Reshaping a minibinder against a Tat pathway signal protein

The target, a Tat pathway signal protein or one domain of it: MKKIAASLCLATSCIALPGLAEARPVTLTTQLKSYGGEAAFLAVYVTDAKGQYKKTLWVAGKKAKYYKNLRDWARGSGLKTAELDGVTGASVGSGKTLKVTVELADALIDAGYEIRVDSAVEDQRDNPAEVRVPLTTAGAGKPSAGRGYIESFQYDM

The starting minibinder, 66 residues long: QFIISVDDEEFTIEPYKKEIEFRSKKGIVYVYRKKDSDGNYVYEVEYNGNYYYYNRKGKLIAEITQ

A model of the two together, with the target as the first chain:
Amino acid sequence: MKKIAASLCLATSCIALPGLAEARPVTLTTQLKSYGGEAAFLAVYVTDAKGQYKKTLWVAGKKAKYYKNLRDWARGSGLKTAELDGVTGASVGSGKTLKVTVELADALIDAGYEIRVDSAVEDQRDNPAEVRVPLTTAGAGKPSAGRGYIESFQYDM
Amino acid sequence: QFIISVDDEEFTIEPYKKEIEFRSKKGIVYVYRKKDSDGNYVYEVEYNGNYYYYNRKGKLIAEITQ
Repeated sequence: MKKIAASLCLATSCIALPGLAEARPVTLTTQLKSYGGEAAFLAVYVTDAKGQYKKTLWVAGKKAKYYKNLRDWARGSGLKTAELDGVTGASVGSGKTLKVTVELADALIDAGYEIRVDSAVEDQRDNPAEVRVPLTTAGAGKPSAGRGYIESFQYDM
Repeated sequence: QFIISVDDEEFTIEPYKKEIEFRSKKGIVYVYRKKDSDGNYVYEVEYNGNYYYYNRKGKLIAEITQ
């Protein structure tokens, strides 16, 4: 009698194959403090539990000469064009809110990955990994404060 | 062409134009076309001090607002 066992093997294969992986929309909200000064550069990205870079979700800031100030992100991504195209936009003014919706592979959720945010403001300090939050179903909808320019960071799914 | 909705106003986008301006009661809407790594376009809209990002299906994918 052949049963669900063959289907489970195919489901495992689907999870391992690009283009067959399930994904869902995740909305990431980054609200800045009214710190005063130039608009902030931000990198919103995924790492594993050890902080190793996995992928860029969004980059706020158009002047590539300042990307090195998003230190952990810049090192991890290598600033490669493939990691930046289509996910860059304007820097975020003091007191404003960045909201981004991305299609995130289900394999990244509840699997030990983190979302991190680096922040930098011209002529002010850089805050590598200002926000670090587990990427989990349980963590959705829960705000986190940053230690620098970020009033709150939250993702929703 | 496709339609985007910004602050309850609709604008028709011609996908091959790199820059477009629209006049609205609240000011000028600037639309700037960008390309992602897959060759797909993303449309940056600057309007009333805010930024909005749409894909070519007219779906809002990012915004910077108050």

Binder residues 61 to 65 form a strand that pairs with target residues 97 to 101. Neighboring binder side chains meet target Trp58 and the target loop running from Asp85 to Val92. Every structure and binding outcome here comes from prediction, and none from experiment. Each step makes replacements in the working design, the best so far, which is initially the starting sequence.

What does Gly49→Trp/Ile64→Tyr do? The binder's Gly49 backbone hydrogen-bonds to target Lys96, and Ile64 rests against target Ala90, Val92, Lys96 and Leu98. The variant ranks far lower. Trp49 finds no lasting partner, and although Tyr64 hydrogen-bonds to target Trp58 and Ala90, the backbone bond of binder Thr65 moves from target Thr97 to Gly93. The added bulk may be pushing the strand's end out of place.

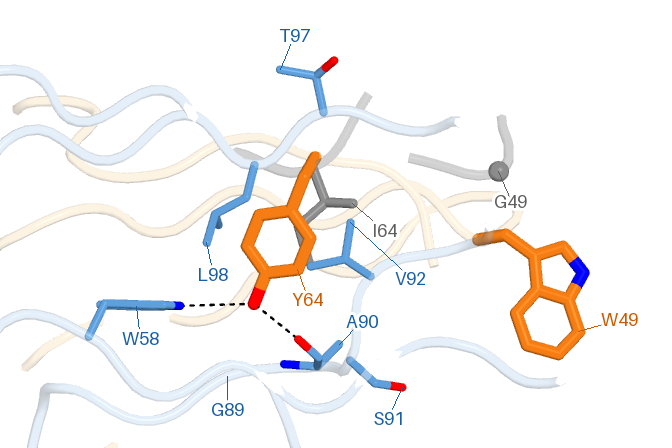
Ile64→Tyr and Gly49→Trp near target Trp58, Ala90, Val92 and Leu98, with old side chains gray, new ones orange and target residues blue. Dashes in these pictures mark polar contacts in a single prediction; the text follows the consensus of the predictions, so the two can differ.

How does Glu44→Ile/Tyr53→Leu fare? Glu44 forms a salt bridge with target Lys62, while Tyr53 lies against target Trp58 and Gly89 and hydrogen-bonds to the target's Ala90 backbone. The modelled interaction gets weaker. Ile44 makes no regular contact, and Leu53, shorter and lacking a hydroxyl, keeps only target Trp58. Either loss could contribute.

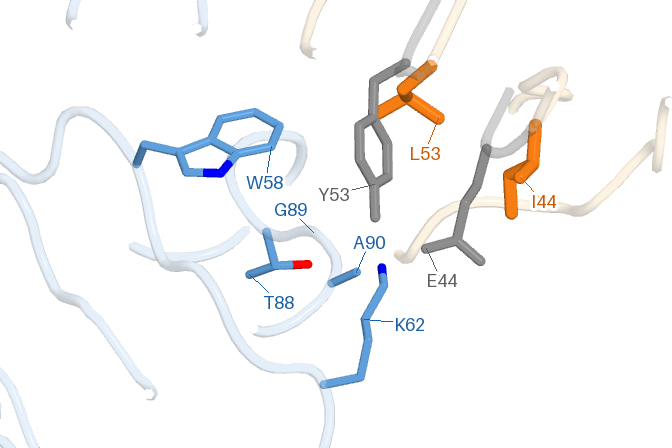
Tyr53→Leu and Glu44→Ile beside target Trp58, Lys62, Gly89 and Ala90.

What follows from Glu44→Arg/Glu63→Pro? Besides the partner of target Lys62, this changes a residue whose backbone pairs with target Lys99. Predicted binding is greatly reduced, and the binder has no reliable placement. Proline lacks the amide hydrogen used in strand pairing, and arginine brings positive charge toward a lysine, so both are plausible causes.

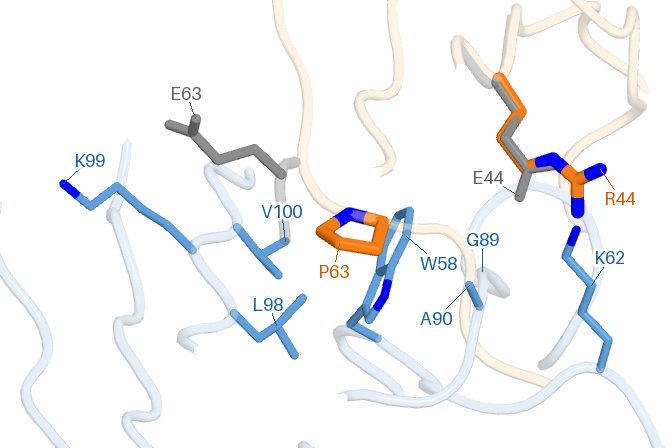
Glu44→Arg and Glu63→Pro, laid onto the earlier design's pose, near target Lys62 and Lys99.

How does Glu63→Asp/Gln66→Arg compare? Glu63 bonds to target Lys99 through its backbone, and the terminal Gln66 only grazes target Gly95, Lys96 and Thr97. Predicted binding is essentially unchanged, so the working design stays. Asp63 retains the backbone bond and Arg66 remains marginal, suggesting that the main chain matters most at position 63.

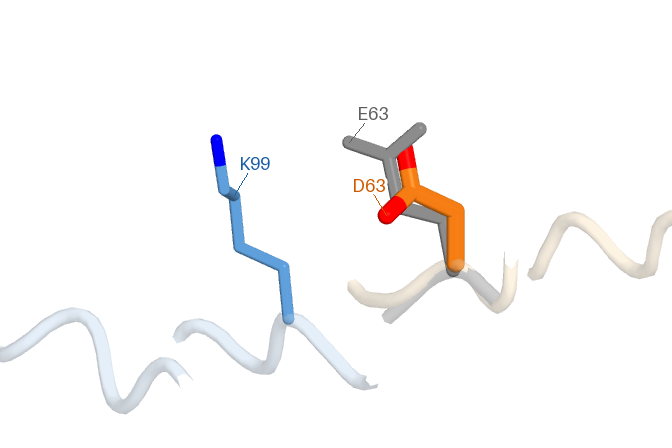
Glu63→Asp beside target Lys99.

What happens with Lys34→Arg/Ser37→Phe/Ala62→Lys/Ile64→Val? Lys34 hydrogen-bonds to target Thr88, Ser37 touches target Ala82 and Asp85, Ala62 sits against target Trp58 and Val100, and Ile64 covers the patch around target Leu98. This version ranks far lower, and its position on the target is uncertain. A long, charged side chain in alanine's nonpolar slot is a likely problem, though four simultaneous replacements prevent a firm assignment.

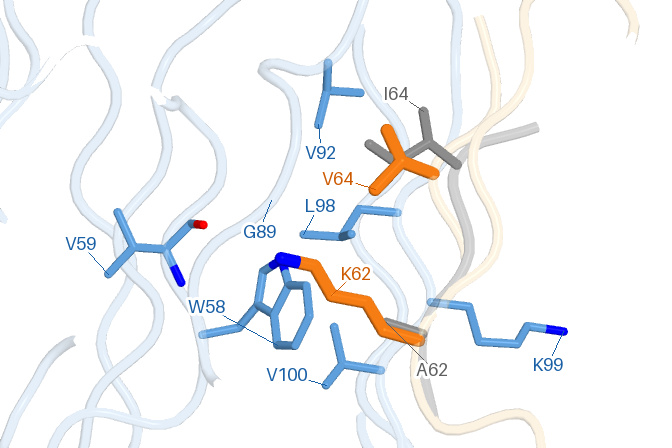
Ile64→Val and Ala62→Lys, laid onto the earlier design's pose, near target Trp58, Val92, Leu98 and Val100.

Where does Gly49→Pro/Tyr51→Leu/Tyr53→Phe/Ala62→Leu lead? Gly49 bonds to target Lys96, both tyrosines meet target Ala90, and Ala62 faces target Trp58 and Val100. The modelled interaction gets much weaker, with no dependable arrangement of the complex. Proline restricts the loop, phenylalanine lacks the hydrogen-bonding hydroxyl, and Leu62 needs more room, so several explanations are possible.

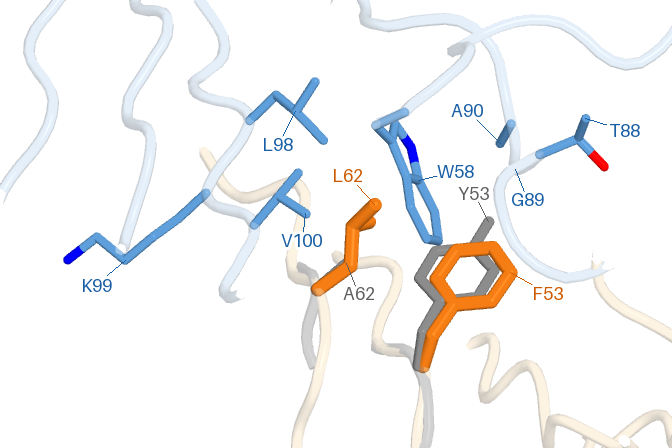
Ala62→Leu and Tyr53→Phe, laid onto the earlier design's pose, near target Trp58, Ala90 and Val100.

What about Ala62→Leu/Glu63→Asp? Both lie in the pairing strand, Ala62 against target Trp58 and Val100 and Glu63 opposite target Lys99. Predicted binding falls sharply, and no convincing complex emerges. Since Asp63 is tolerated alongside Arg66, suspicion falls on Leu62. Even a nonpolar side chain can apparently be too large here for the strands to come together.

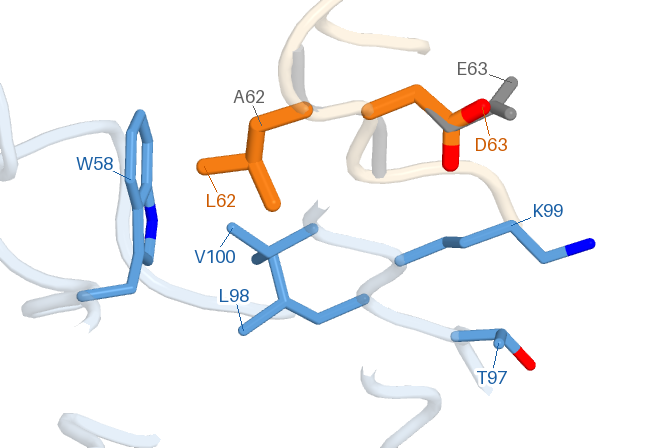
Ala62→Leu and Glu63→Asp, laid onto the earlier design's pose, beside target Trp58, Lys99 and Val100.

What is the effect of Lys34→Gln/Lys59→Phe? Lys34 hydrogen-bonds to both the side chain and backbone of target Thr88, while Lys59 brushes target Glu103. The variant ranks about level and is not adopted. Gln34 only skims target Lys62 and Thr88, and Phe59 has no stable partner. The Thr88 bonds seem dispensable, although new packing by binder Asp36 and Val42 on target Asp85 and Gly86 may compensate.

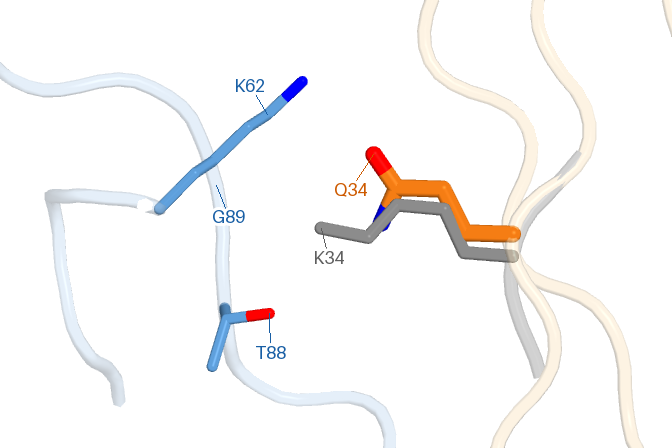
Lys34→Gln near target Lys62, Thr88 and Gly89.

What comes of Phe2→Val/Val42→Ile? Phe2 has no regular contact with the target, and Val42 just reaches target Gly86. The modelled interaction stays about as strong, and the working design stands. Ile42 now rests on target Gly86, but one extra carbon against a glycine probably buries little surface.

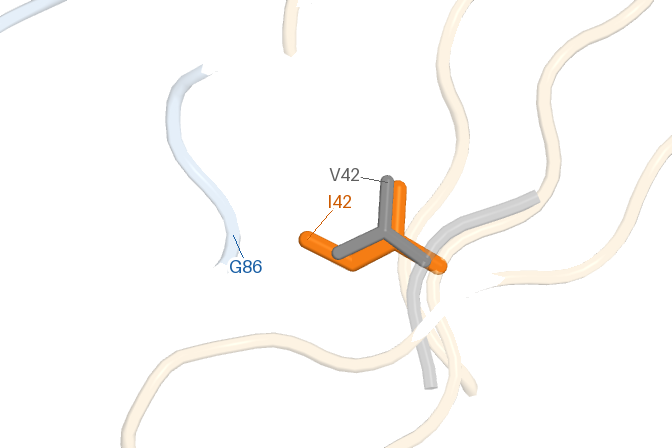
Val42→Ile beside target Gly86.

How does the design respond to Asn50→Leu/Tyr51→Glu? Asn50 lightly touches target Lys96, and the Tyr51 ring covers target Ala90. Predicted binding is much reduced. Leu50 makes no lasting contact, and binder Lys34 loses its bonds to target Thr88 and lies near the like-charged target Lys62. Glu51 still meets target Ala90, but a carboxylate is probably a poor substitute for a ring on that nonpolar surface.

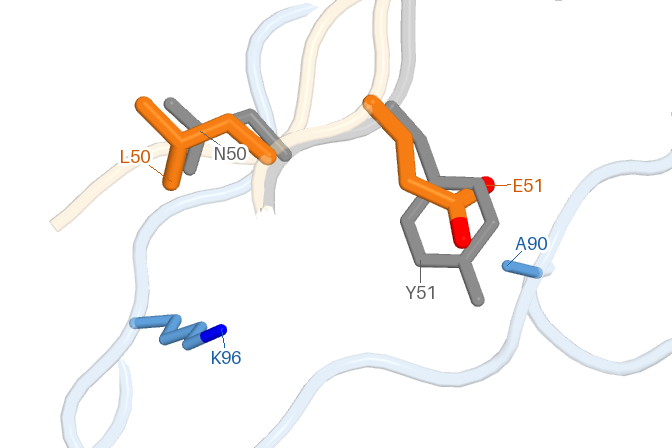
Tyr51→Glu and Asn50→Leu near target Ala90 and Lys96.

What results from Asp36→Met/Tyr51→Trp/Lys59→Arg/Glu63→His? The original residues contact target Gly86, Ala90, Glu103 (faintly) and Lys99, respectively. The ranking hardly moves, and nothing is carried forward. Met36 adds contact with target Asp85, Trp51 reaches target Lys62 as well as Ala90, and His63 leans on target Lys99 while keeping the backbone bond. Position 51 appears to accept another aromatic ring, but more contact does not guarantee a stronger predicted interaction.

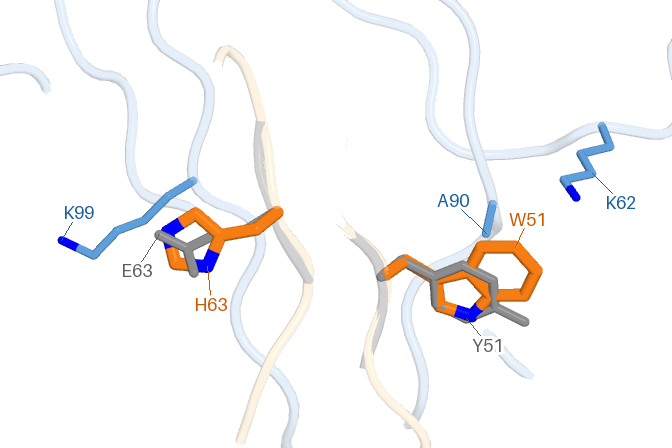
Glu63→His and Tyr51→Trp with target Lys62, Ala90 and Lys99.

How does Lys35→Ala/Asp36→Lys/Glu44→Phe/Ala62→Val turn out? Lys35 and Asp36 border the target loop at Gly86, Glu44 pairs with target Lys62, and Ala62 meets target Trp58 and Val100. It ranks lower. Val62 keeps alanine's partners, Lys36 touches target Asp85 and Gly86, and Phe44 cannot form the salt bridge. Valine seems easier to accommodate at 62 than leucine, though it may share in the decline.

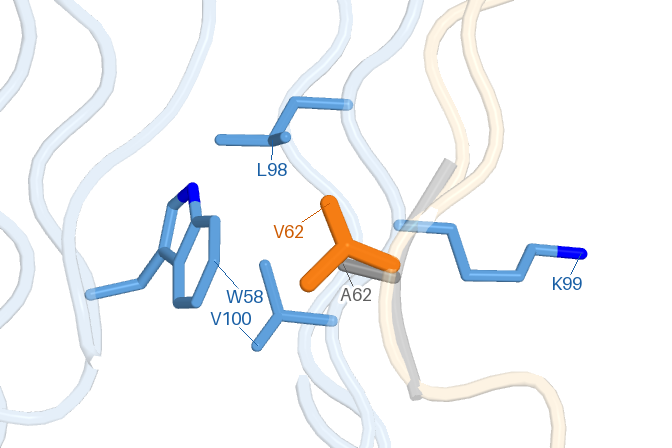
Ala62→Val beside target Trp58, Leu98 and Val100.

What does Tyr51→Trp/Ile64→Asn bring? Both original side chains touch target Ala90, and Ile64 also meets target Val92, Lys96 and Leu98. The modelled interaction gets far weaker. Trp51 makes the same contacts as when it was tolerated, which points toward Asn64. Asparagine hydrogen-bonds to the backbone of target Ala90 and Ser91 but packs only against Val92, and those polar bonds probably cannot repay the lost hydrophobic cover.

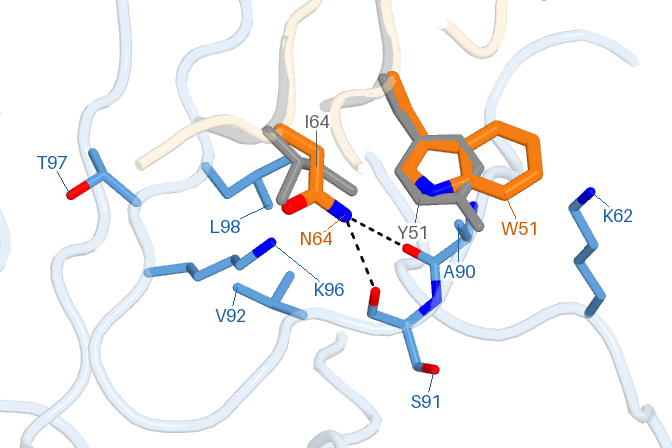
Ile64→Asn and Tyr51→Trp near target Lys62, Ala90, Ser91, Val92 and Leu98.

What happens under Gly49→Tyr/Glu63→Trp? Each original residue bonds through its backbone, Gly49 to target Lys96 and Glu63 to target Lys99. Predicted binding is reduced. Both bonds survive, and Trp63 adds packing against target Lys99, so the contacts do not explain the drop. One possibility is that the binder's loop prefers the backbone flexibility of glycine.

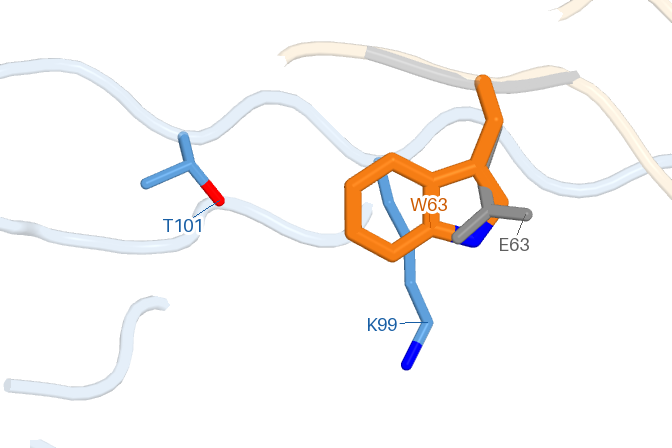
Glu63→Trp beside target Lys99 and Thr101.

And Asp36→His/Glu63→Gln? Asp36 lies against target Gly86, and Glu63 pairs with target Lys99. Predicted binding is about the same, leaving the working design in place. His36 gains a hydrogen bond to the target's Gly86 backbone, binder Ser37 bonds to target Asp85, and Gln63 preserves the strand pairing. Both replaced positions seem able to do without their negative charge.

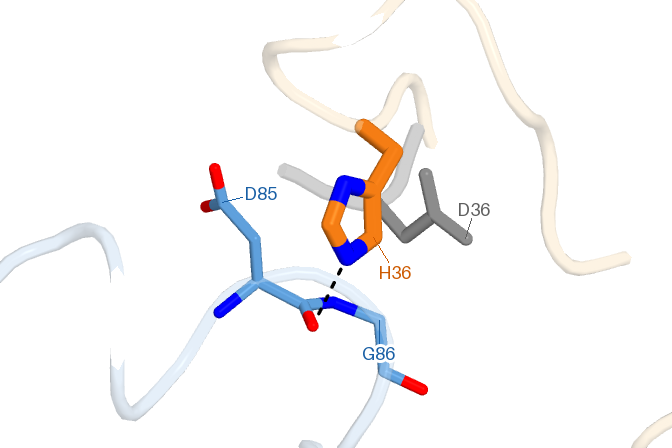
Asp36→His with target Asp85 and Gly86.

How does Val29→Leu/Ser37→Ala perform? Val29 makes no regular contact with the target, while Ser37 touches target Ala82 and Asp85. The variant ranks higher and becomes the working design. Ala37 rests on target Asp85 and forms a backbone-to-backbone bond with it, while binder Lys34 gives up its bond to the target's Thr88 side chain. Alanine may let the loops settle together, or Leu29 may help from within the binder's fold.

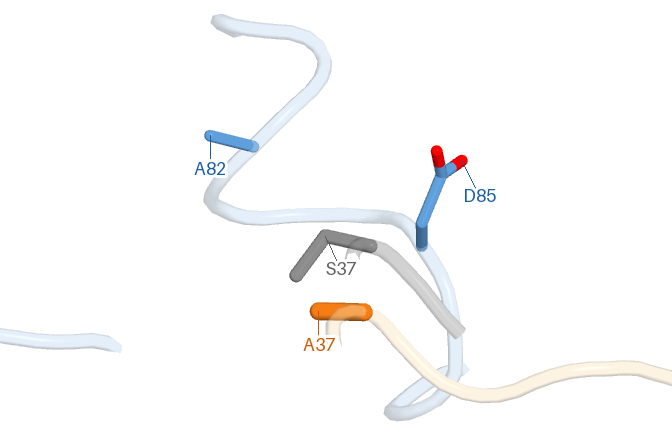
Ser37→Ala near target Ala82 and Asp85.

What does Gly49→Gln/Tyr53→Leu/Thr65→Trp/Gln66→Asn do to this new working design? Gly49 and Thr65 make backbone bonds to target Lys96 and Thr97, Tyr53 spans target Trp58, Gly89 and Ala90, and Gln66 grazes the target around Lys96. It ranks far lower. Both backbone bonds persist, and Trp65 adds packing on target Thr97 and Lys99, but Leu53 again keeps only target Trp58. That repeated loss suggests tyrosine matters, although the other replacements may contribute.

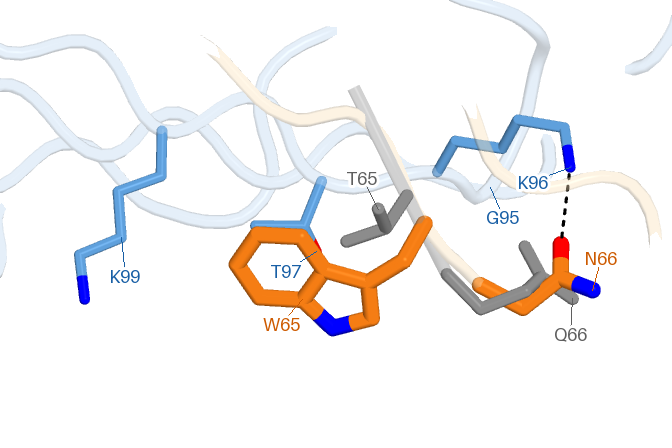
Thr65→Trp and Gln66→Asn beside target Gly95, Lys96, Thr97 and Lys99.

What comes of Ile20→Ser/Lys35→Leu/Glu44→Asp/Gln66→Asp? Ile20 has no lasting target partner, Lys35 skims target Asp85 and Gly86, Glu44 pairs with target Lys62, and Gln66 lies loosely by target Lys96. Predicted binding is improved, and all four replacements are kept. Asp66 forms a salt bridge with target Lys96, while the shorter Asp44 loses the one to target Lys62 and binder Lys34 lets go of target Thr88. The new bridge plausibly fastens the strand's end, though its effect cannot be separated from the rest.

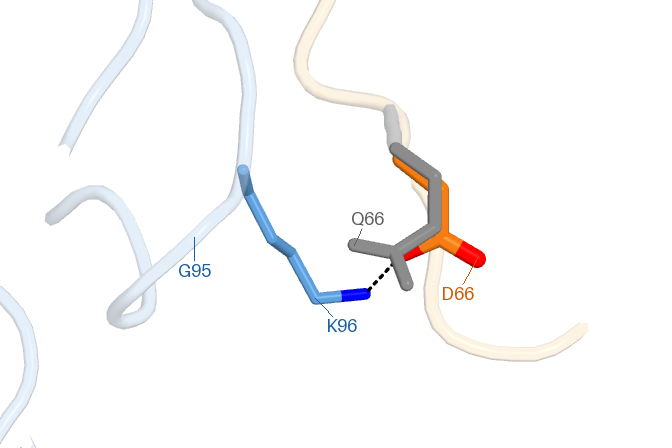
Gln66→Asp beside target Gly95 and Lys96.

The best design overall carries Ile20→Ser/Val29→Leu/Lys35→Leu/Ser37→Ala/Glu44→Asp/Gln66→Asp. It ranks far higher than the start, and its interface is predicted with confidence.

Its sequence: QFIISVDDEEFTIEPYKKESEFRSKKGILYVYRKLDADGNYVYDVEYNGNYYYYNRKGKLIAEITD

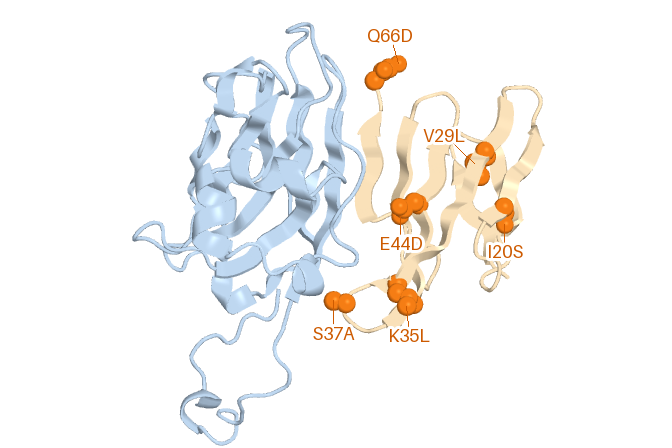
The whole final complex, with the target pale blue, the binder pale orange and side chains that differ from the start as orange spheres.

For this target, the predictions favor a binder strand at 61 to 65 whose backbone pairs with target Thr101, Lys99 and Thr97. Position 62 suits a very small side chain, alanine, against target Trp58 and Val100. Position 64 suits a medium-sized hydrophobic one, isoleucine, over target Ala90, Val92 and Leu98. Position 63 accepts several polar residues as long as the backbone bond survives.

Beside that strand, the predictions favor an aromatic ring at 51 over target Ala90 and tyrosine at 53, where it both packs on target Trp58 and hydrogen-bonds to the Ala90 backbone. At the edges, the best design has alanine at 37 against target Asp85 and aspartate at 66 facing target Lys96, each introduced together with other replacements. The starting bonds to target Thr88 and Lys62 appear optional.

The choices to avoid are those found in lower-ranking combinations: large residues at 62, proline in the pairing strand, polar or bulky residues at 64, glutamate at 51, and the loss of Tyr53 or Gly49.